# A minibinder against an Acinetobacter STAS-like domain-containing protein

The target was a STAS-like domain-containing protein from Acinetobacter.

Target sequence: MNLIVANEFYRRPLGRYKSQGTYTGEAFREDILIPKLQQLADGEKFIVDFTGVTMNGSSFLEEAFGGLVRNHGYSLQRLKEIFEFKFPRRPSLEEKVWQYIHDAEKEKKNK

Starting binder sequence: SYNYTPEQLALIDFFNDIYNLLFDIYGRLIDAAGGDEELRKYILERIEKILDIVEEIEDELVYN

Folding the sequences together gives this model.
């Protein structure tokens, strides 16, 4: 599965929660990521390609991907088996996304 | 894999910090506007114009 975020969502996502606008991290998680994850075949990779997205705020990425753990029960290990990220404009964001997922899992365990 | 110099990576990170600050400002302003749809549209329009200007500078310094 290949998701071109700039084409299938927005070029410049802004905000964390749906209450803050249209193209937010919560909106991306709930309206794009979750439906596509539910359609994913066993053993299929999910390429999330940010080509053409000019910026991604930490709040957007953390809500979208950390929220998969918090709100939908995914694990870091499972998401590593599924996801491949492309961040051509800001390569360091891939490591940050994995850190957000890790931190969301750690926080969940400490509750 | 991507072919950025250490100087380009430092600029990319610097601009990313600026965008994160602007996104925080946006969130706070939208929360303060509440259900006032005209004010929310105004805030979004102004923030997007600021982002356009900063993105143009980043494009010139990093991606040109």
């Amino acid at each position: 599965m290949n998701l071109i975020v700039a084409n299938e969502f927005y070029r410049r996502p802004l905000g964390r929660y749906k209450s803050q606008g249209t193209y937010t991290g919560e909106a991306f998680r709930e309206d794009i990521l979750i439906p596509k994850l539910q359609q994913l075949a066993d053993g299929e990779k999910f390429i999330v390609d940010f080509t053409g997205v000019t910026m991604n705020g930490s709040s957007f990425l953390e809500e979208a991907f950390g929220g998969l753990v918090r709100n939908h029960g995914y694990s870091l290990q499972r998401l590593k088996e599924i996801f491949e990220f492309k961040f051509p404009r800001r390569p360091s964001l891939e490591e940050k996304v994995w850190q957000y997922i890790h931190d969301a899992e750690k926080e969940k365990k400490n509750k | 894999s991507y072919n950025y110099t250490p100087e380009q990576l430092a600029l990319i990170d610097f601009f990313n910090d600026i965008y994160n600050l602007l996104f925080d400002i946006y969130g706070r302003l939208i929360d303060a506007a509440g259900g006032d749809e005209e004010l929310r549209k105004y805030i979004l329009e102004r923030i997007e114009k600021i982002l356009d200007i900063v993105e143009e500078i980043e494009d010139e310094l990093v991606y040109n």

All structures and effects described here were computed with a structural model and remain unverified by experiment.

## The two helices and the target's loops

The first mutant carried Y19Q+N20A in helix 1. In the starting design, which served as the reference, Y19 lay against the target's M55 and R90, and N20 hydrogen-bonded to the backbone of target S58. By the model's reckoning, the mutant was as good a binder as the reference, which was retained. Q19 still touched target M55 and formed hydrogen bonds to R90 and the T54 backbone. A20 made no lasting contact, and the binder's I12 and D13 lost their hydrogen bonds, while helix 2 gained polar contacts. Gains and losses probably cancelled.

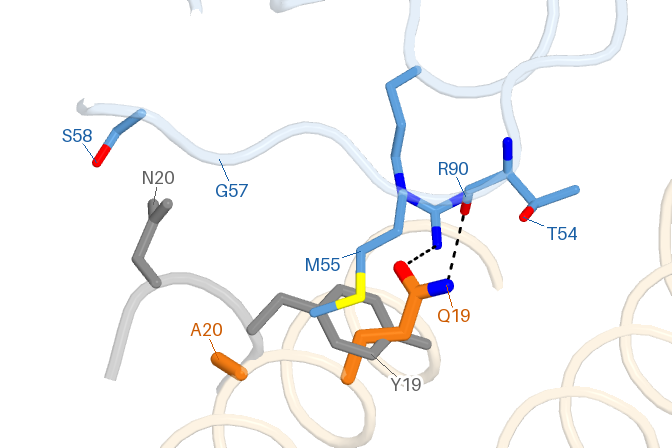
Y19Q+N20A beside target T54, M55, S58 and R90, with old side chains in gray, new ones in orange and target residues in blue. Here and below, any dashes link polar atoms that lie close in one sampled model; a bond that most other predictions lack is treated as absent in the text.

I12L+Y63F altered both helices. I12 had touched target R90 and hydrogen-bonded to it through its own backbone, while Y63 rested on target R89 and bonded to that residue's backbone. The mutant was predicted to bind less avidly than the reference. L12 kept only the backbone bond, and F63, lacking a hydroxyl, hardly reached R89. A looser hold on these arginines may explain the decline, though neither mutation was tested alone.

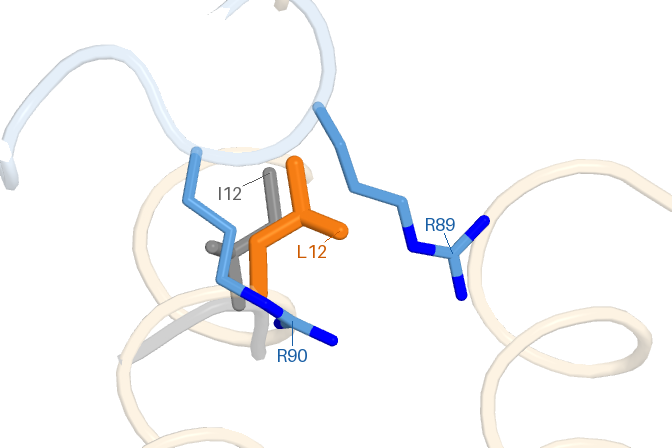
I12L near target R89 and R90.

D52Y replaced a helix 2 aspartate that formed a salt bridge with target R12. The mutation left the binder with a far weaker predicted affinity. The model could not place the mutant reliably, so no new contacts could be assigned. A bulky ring may have been hard to accommodate beside the target's R11 and R12.

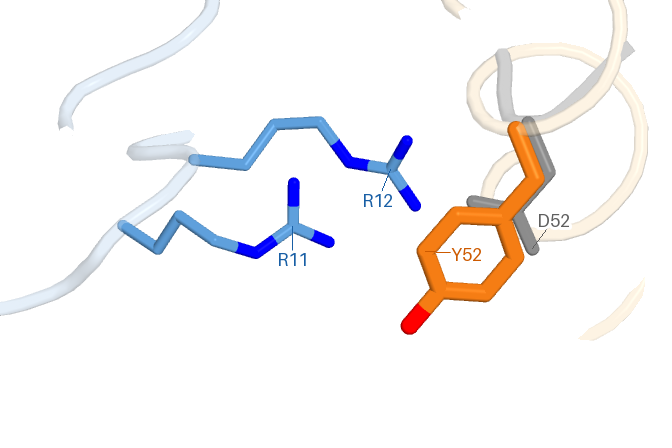
D52Y laid onto the reference pose, beside target R11 and R12.

N16M changed a helix 1 asparagine that sat against target R90. The model judged this mutant a weaker binder than the reference. M16 touched target G57 instead, and the backbone bond from binder I12 to R90 disappeared. The short, polar amide seemed a better neighbour for the arginine than a longer, nonpolar chain.

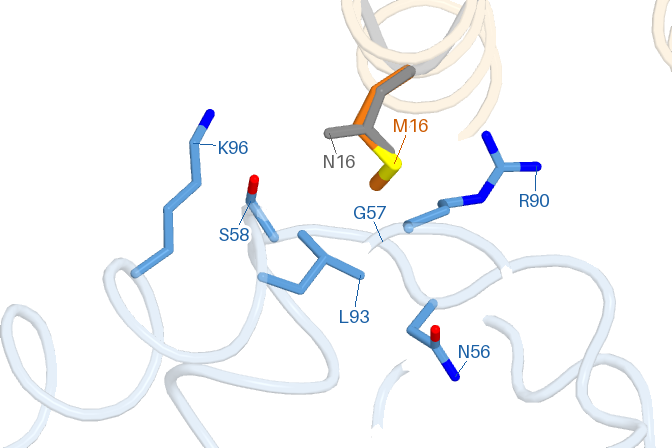
N16M among target G57, S58, R90 and L93.

## The surface around target L14 and the binder's outer positions

F23Y added a hydroxyl to a helix 1 ring that contacted the target's L14, M55 and G57. The mutant was expected to bind about as well as the reference and was not adopted. The tyrosine preserved those contacts and hydrogen-bonded to the backbone of target P13, while binder E55 lost its packing against target T54. The site apparently had room for the hydroxyl but gained little from it.

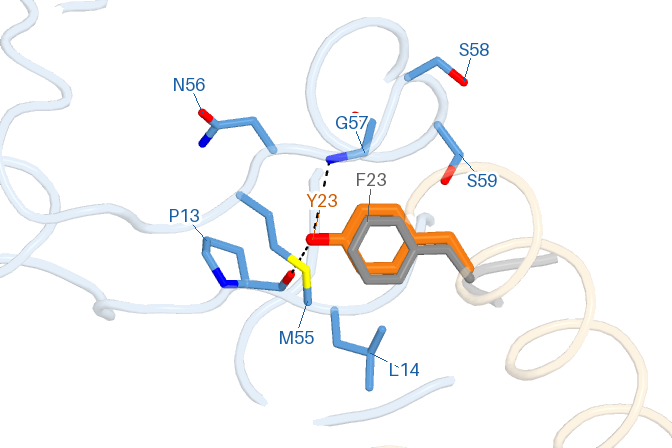
F23Y with target P13, L14, M55 and G57.

In Y26R+L51G, the helix 1 tyrosine had leaned on target L14 and bonded to the Q20 backbone, and the helix 2 leucine had covered target R12 and M55. The pair left the binder much weaker in the prediction, and no dependable binding arrangement emerged. Glycine removes a packing side chain and tends to destabilize helices, while arginine brings positive charge to an arginine-rich surface. Either could have been responsible.

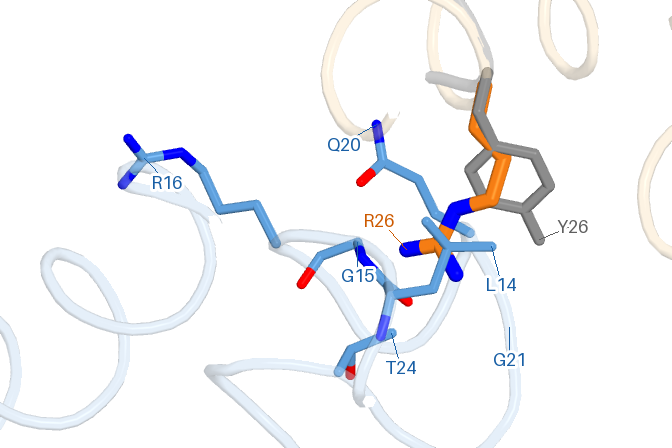
Y26R laid onto the reference pose, near target L14, R16 and Q20.

K49E reversed the charge of a helix 2 residue that had no persistent contact with the target. By the model's reckoning, the mutant was a stronger binder, and it became the reference. E49 made no contact either, but binder F23 now reached target G15 and F60, and Y26 also reached G15. The binder's E48 lost its backbone bond to target R12, and E55 its contact with target M55. These shifts offered no clear explanation, although extra negative charge may have complemented the target's arginines at a distance.

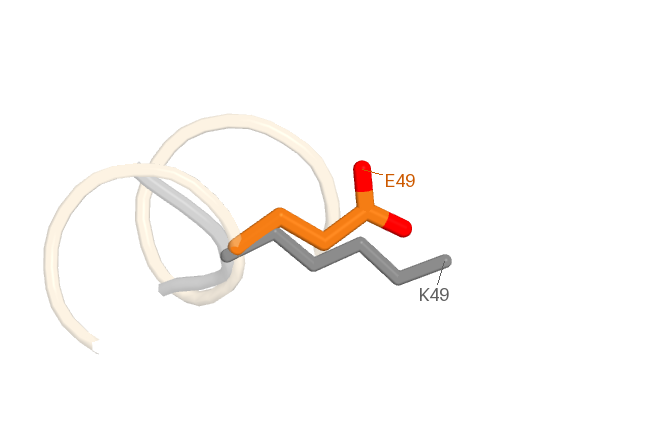
K49E, with no target residue close enough to be drawn.

F23D+L44F came next. In the reference, F23 touched the target's L14, G15, M55, G57 and F60, whereas L44 in helix 2 only grazed L14. The mutant was predicted to bind more avidly, and both mutations were carried forward. D23 stayed against L14 and G57 and hydrogen-bonded to the backbones of target G15 and S59, as well as to the S59 side chain. F44 brushed target Y10. The binder's E48 gained bonds to Y10 and R12, while I47 and L51 lost touch with L14.

Target S59 lies at the start of a helix, where exposed backbone NH groups often welcome a carboxylate. That offered a plausible reason for the gain, but this mutant alone could not separate the two mutations.

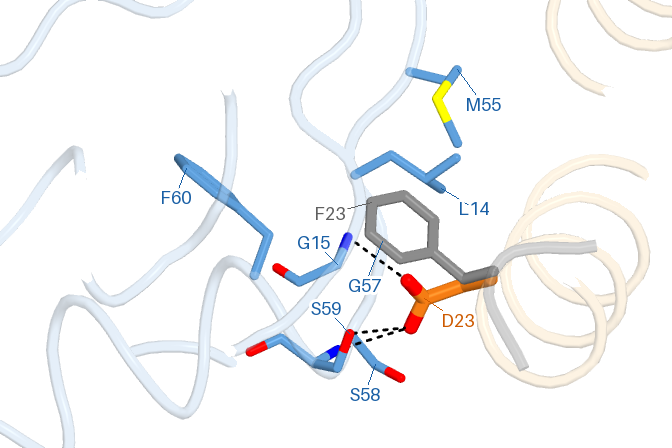
F23D with target L14, G15, G57, S59 and F60.

## The N-terminal segment and the rim near target Q20

Y4F removed the hydroxyl from a tyrosine in the binder's N-terminal loop, which bonded to the backbone of target P88 and lay on P91. The mutation left an equally good binder in the model, and the reference stood. F4 lost the hydrogen bond but stayed on P91, suggesting that the ring's fit against proline mattered more than the hydroxyl.

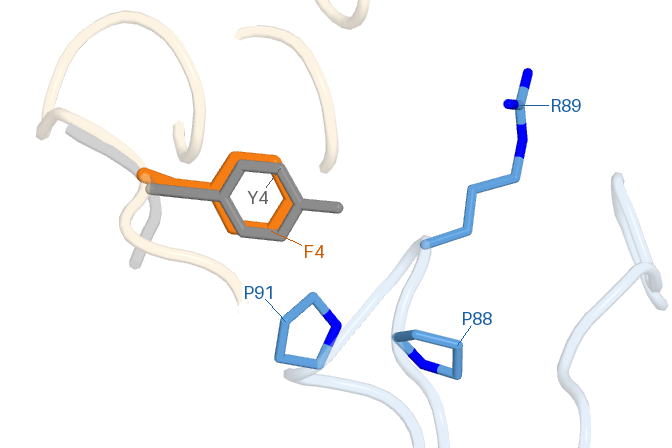
Y4F beside target P88, R89 and P91.

E7K reversed a charge early in helix 1, at a residue with no sustained target contact. The model rated the mutant as good a binder as the reference, and it was not kept. K7 also stayed clear of the target. Any benefit of negative charge therefore seemed to depend on its location.

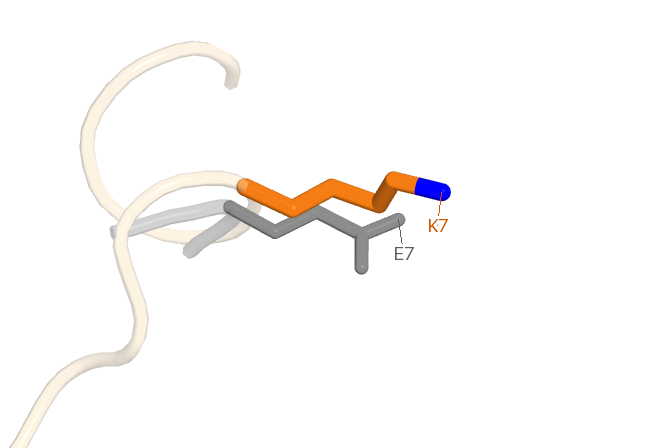
E7K, with no target residue near enough to be shown.

I30M changed a residue late in helix 1 that rested against target Q20. The mutant was predicted to bind more avidly and became the new reference. M30 retained that contact, and the binder's Y26 now packed against Q20 too. The flexible, unbranched methionine may have let this edge of the interface settle more closely.

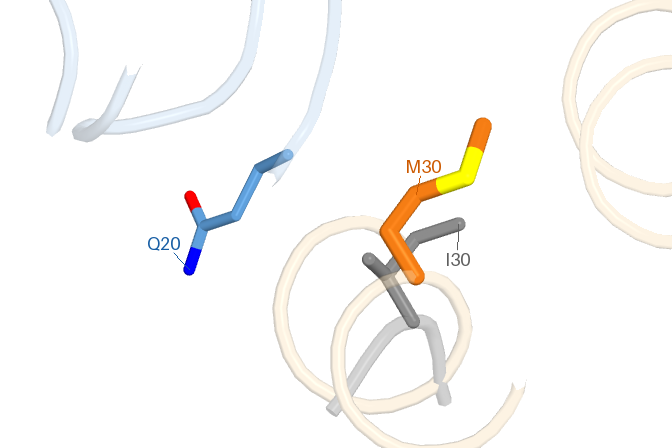
I30M next to target Q20.

## The polar contacts from target Y10 to S59

D52E lengthened an acidic side chain that, in the current reference, formed salt bridges with target R11 and R12. It left the predicted affinity about the same and was not carried forward. E52 scarcely touched R12, and binder E48 lost its backbone bond to that arginine. The salt bridges thus seemed dispensable as long as the charge remained, so their loss alone was unlikely to explain the D52Y result.

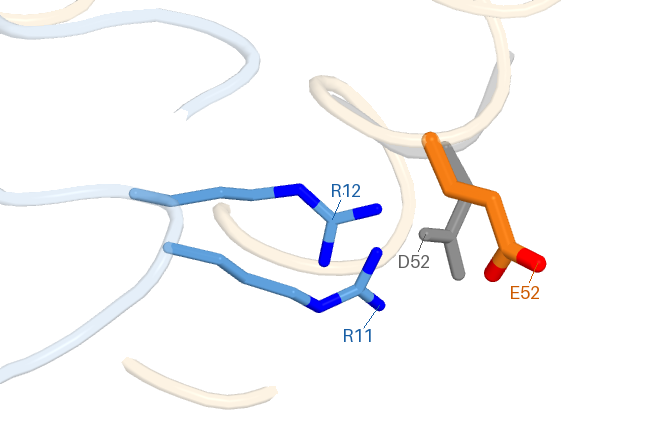
D52E beside target R11 and R12.

D23F restored the original phenylalanine while keeping F44. The aspartate had touched target L14 and G57 and hydrogen-bonded to G15 and S59. By the model's reckoning, the mutant was a far weaker binder than the reference. The ring contacted target L14, M55 and G57 but could make none of those hydrogen bonds. Binder F44 also lost its packing against the target's Y10 and Y23, and E48 its packing against Y10. This single reversal pointed to D23 as central to the earlier gain, probably because its carboxylate satisfied polar groups that a ring could only cover.

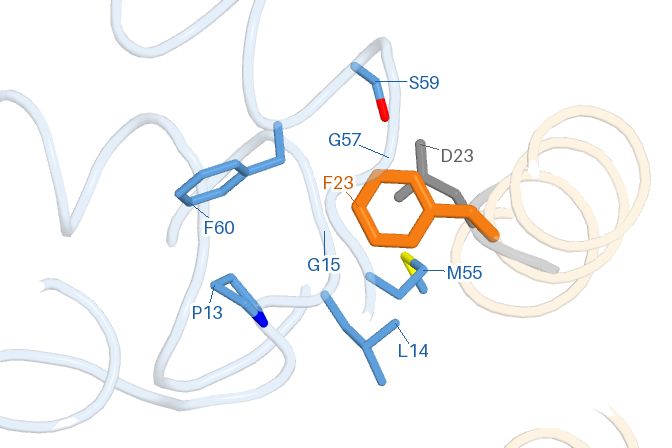
D23F with target L14, G15, M55, G57 and S59.

I12M+E48F combined changes at separate sites. I12 contacted target R90, while E48 packed against and hydrogen-bonded to target Y10 and held R12 through a salt bridge and a backbone bond. The mutant was expected to bind less avidly than the reference. M12 reproduced the isoleucine's contacts. F48 lay against target Y10, R12 and L14 without any polar bonds, and nearby contacts of binder F44, L51 and D52 lapsed. Loss of the glutamate was the likelier cause, though it was not isolated.

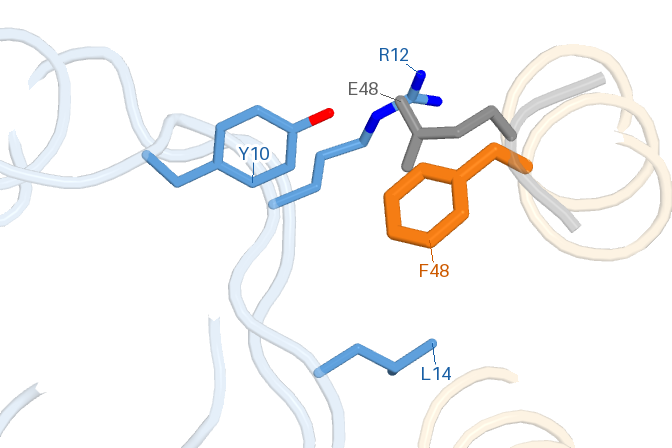
E48F among target Y10, R12 and L14.

## The acidic face of helix 2

Y4F+E55M paired the change at the tyrosine touching target P88 and P91 with one in helix 2. There, E55 formed salt bridges with target R11 and R12 and a hydrogen bond with T54. The pair left the binder weaker in the prediction. F4 again lay on P91, and the new methionine made only packing contacts, with the target's R12, T54 and M55. Binder Y2 also let go of target F87 and P91. Because Y4F alone had been neutral, the missing carboxylate was the probable cause, although a combined effect remained possible.

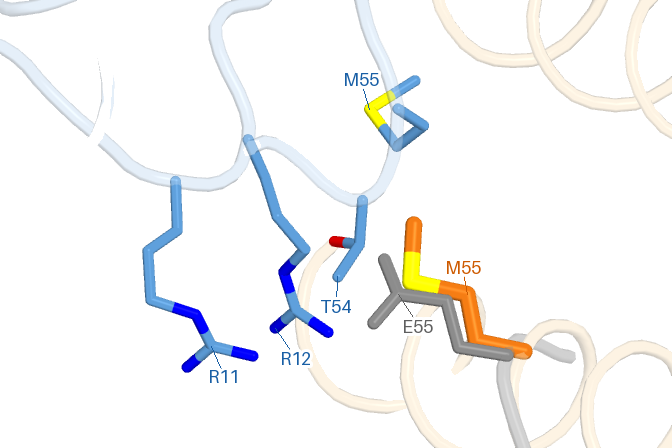
E55M with target R11, R12, T54 and M55.

E55Q+E58P replaced the glutamate that held target R11, R12 and T54, along with another that formed salt bridges to target R89 and R90. The model made this mutant a far weaker binder than the reference and could not settle on a placement for it. Two negative charges were gone, and proline, lacking a backbone NH, may have distorted helix 2. These effects could not be told apart.

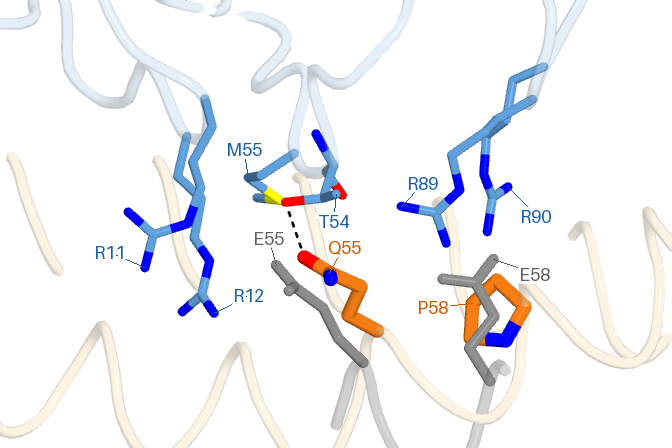
E55Q+E58P with target R11, R12, T54, R89 and R90.

D59Y replaced an aspartate near the end of helix 2 that formed a salt bridge with target R89. The mutant was predicted to bind about as well as the reference, which was retained. Y59 made only glancing contact with R89, binder E58 lost its bridge to the same arginine, and N16 lost contact with target R90. The contacts did not explain this tolerance, but they suggested that salt bridges to R89 contributed little.

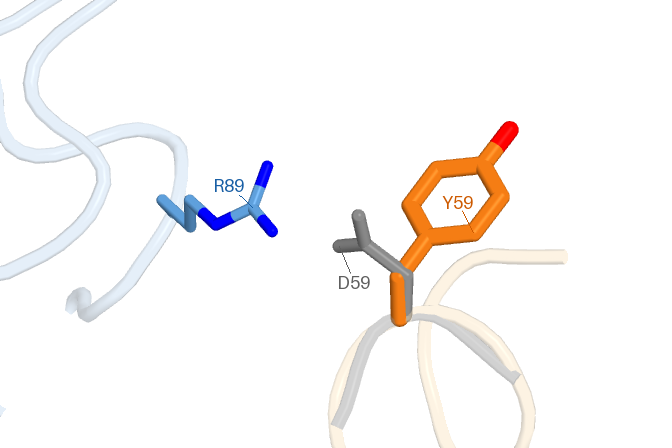
D59Y beside target R89.

## The interface as a whole

The best design carried F23D+I30M+L44F+K49E. It was predicted to bind far better than the starting design, and its interface was modelled with confidence.

Final binder sequence: SYNYTPEQLALIDFFNDIYNLLDDIYGRLMDAAGGDEELRKYIFERIEEILDIVEEIEDELVYN

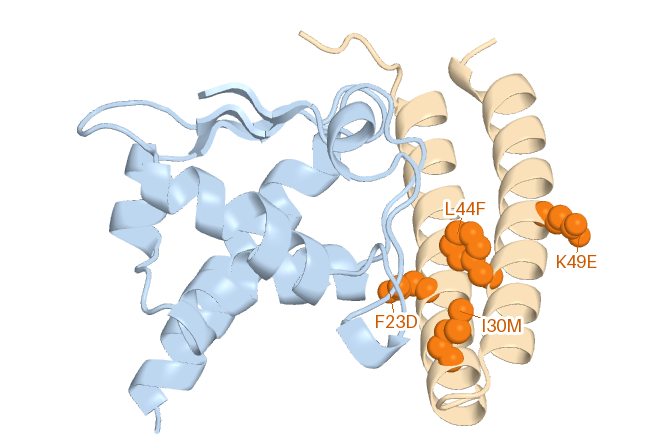
The final complex, with the target in pale blue, the binder in pale orange and the side chains that differ from the start as orange spheres.

The predictions favored a binder that met the target's polar loops and arginines with well-placed acids. The clearest preference was for aspartate over an aromatic ring at binder position 23, bonding to target G15 and S59. Glutamates at 48 and 55, facing the target's Y10, R11, R12 and T54, also appeared valuable, though each was changed only alongside another mutation. Position 52 accepted either acid, 49 preferred glutamate to lysine, and the acid at 59 was replaceable.

Around these charges, the model favored methionine at binder position 30 against target Q20 and asparagine at 16 beside target R90, and it accepted either tyrosine or phenylalanine at 4 on target P91. The binder's I12, Y26, F44, L51, E58 and Y63 belonged to the best interface, but their individual contributions were unresolved. The predictions argued against rings at 23 and 52, against trading the acids at 48 and 55 for nonpolar groups and, more tentatively, against glycine or proline within helix 2.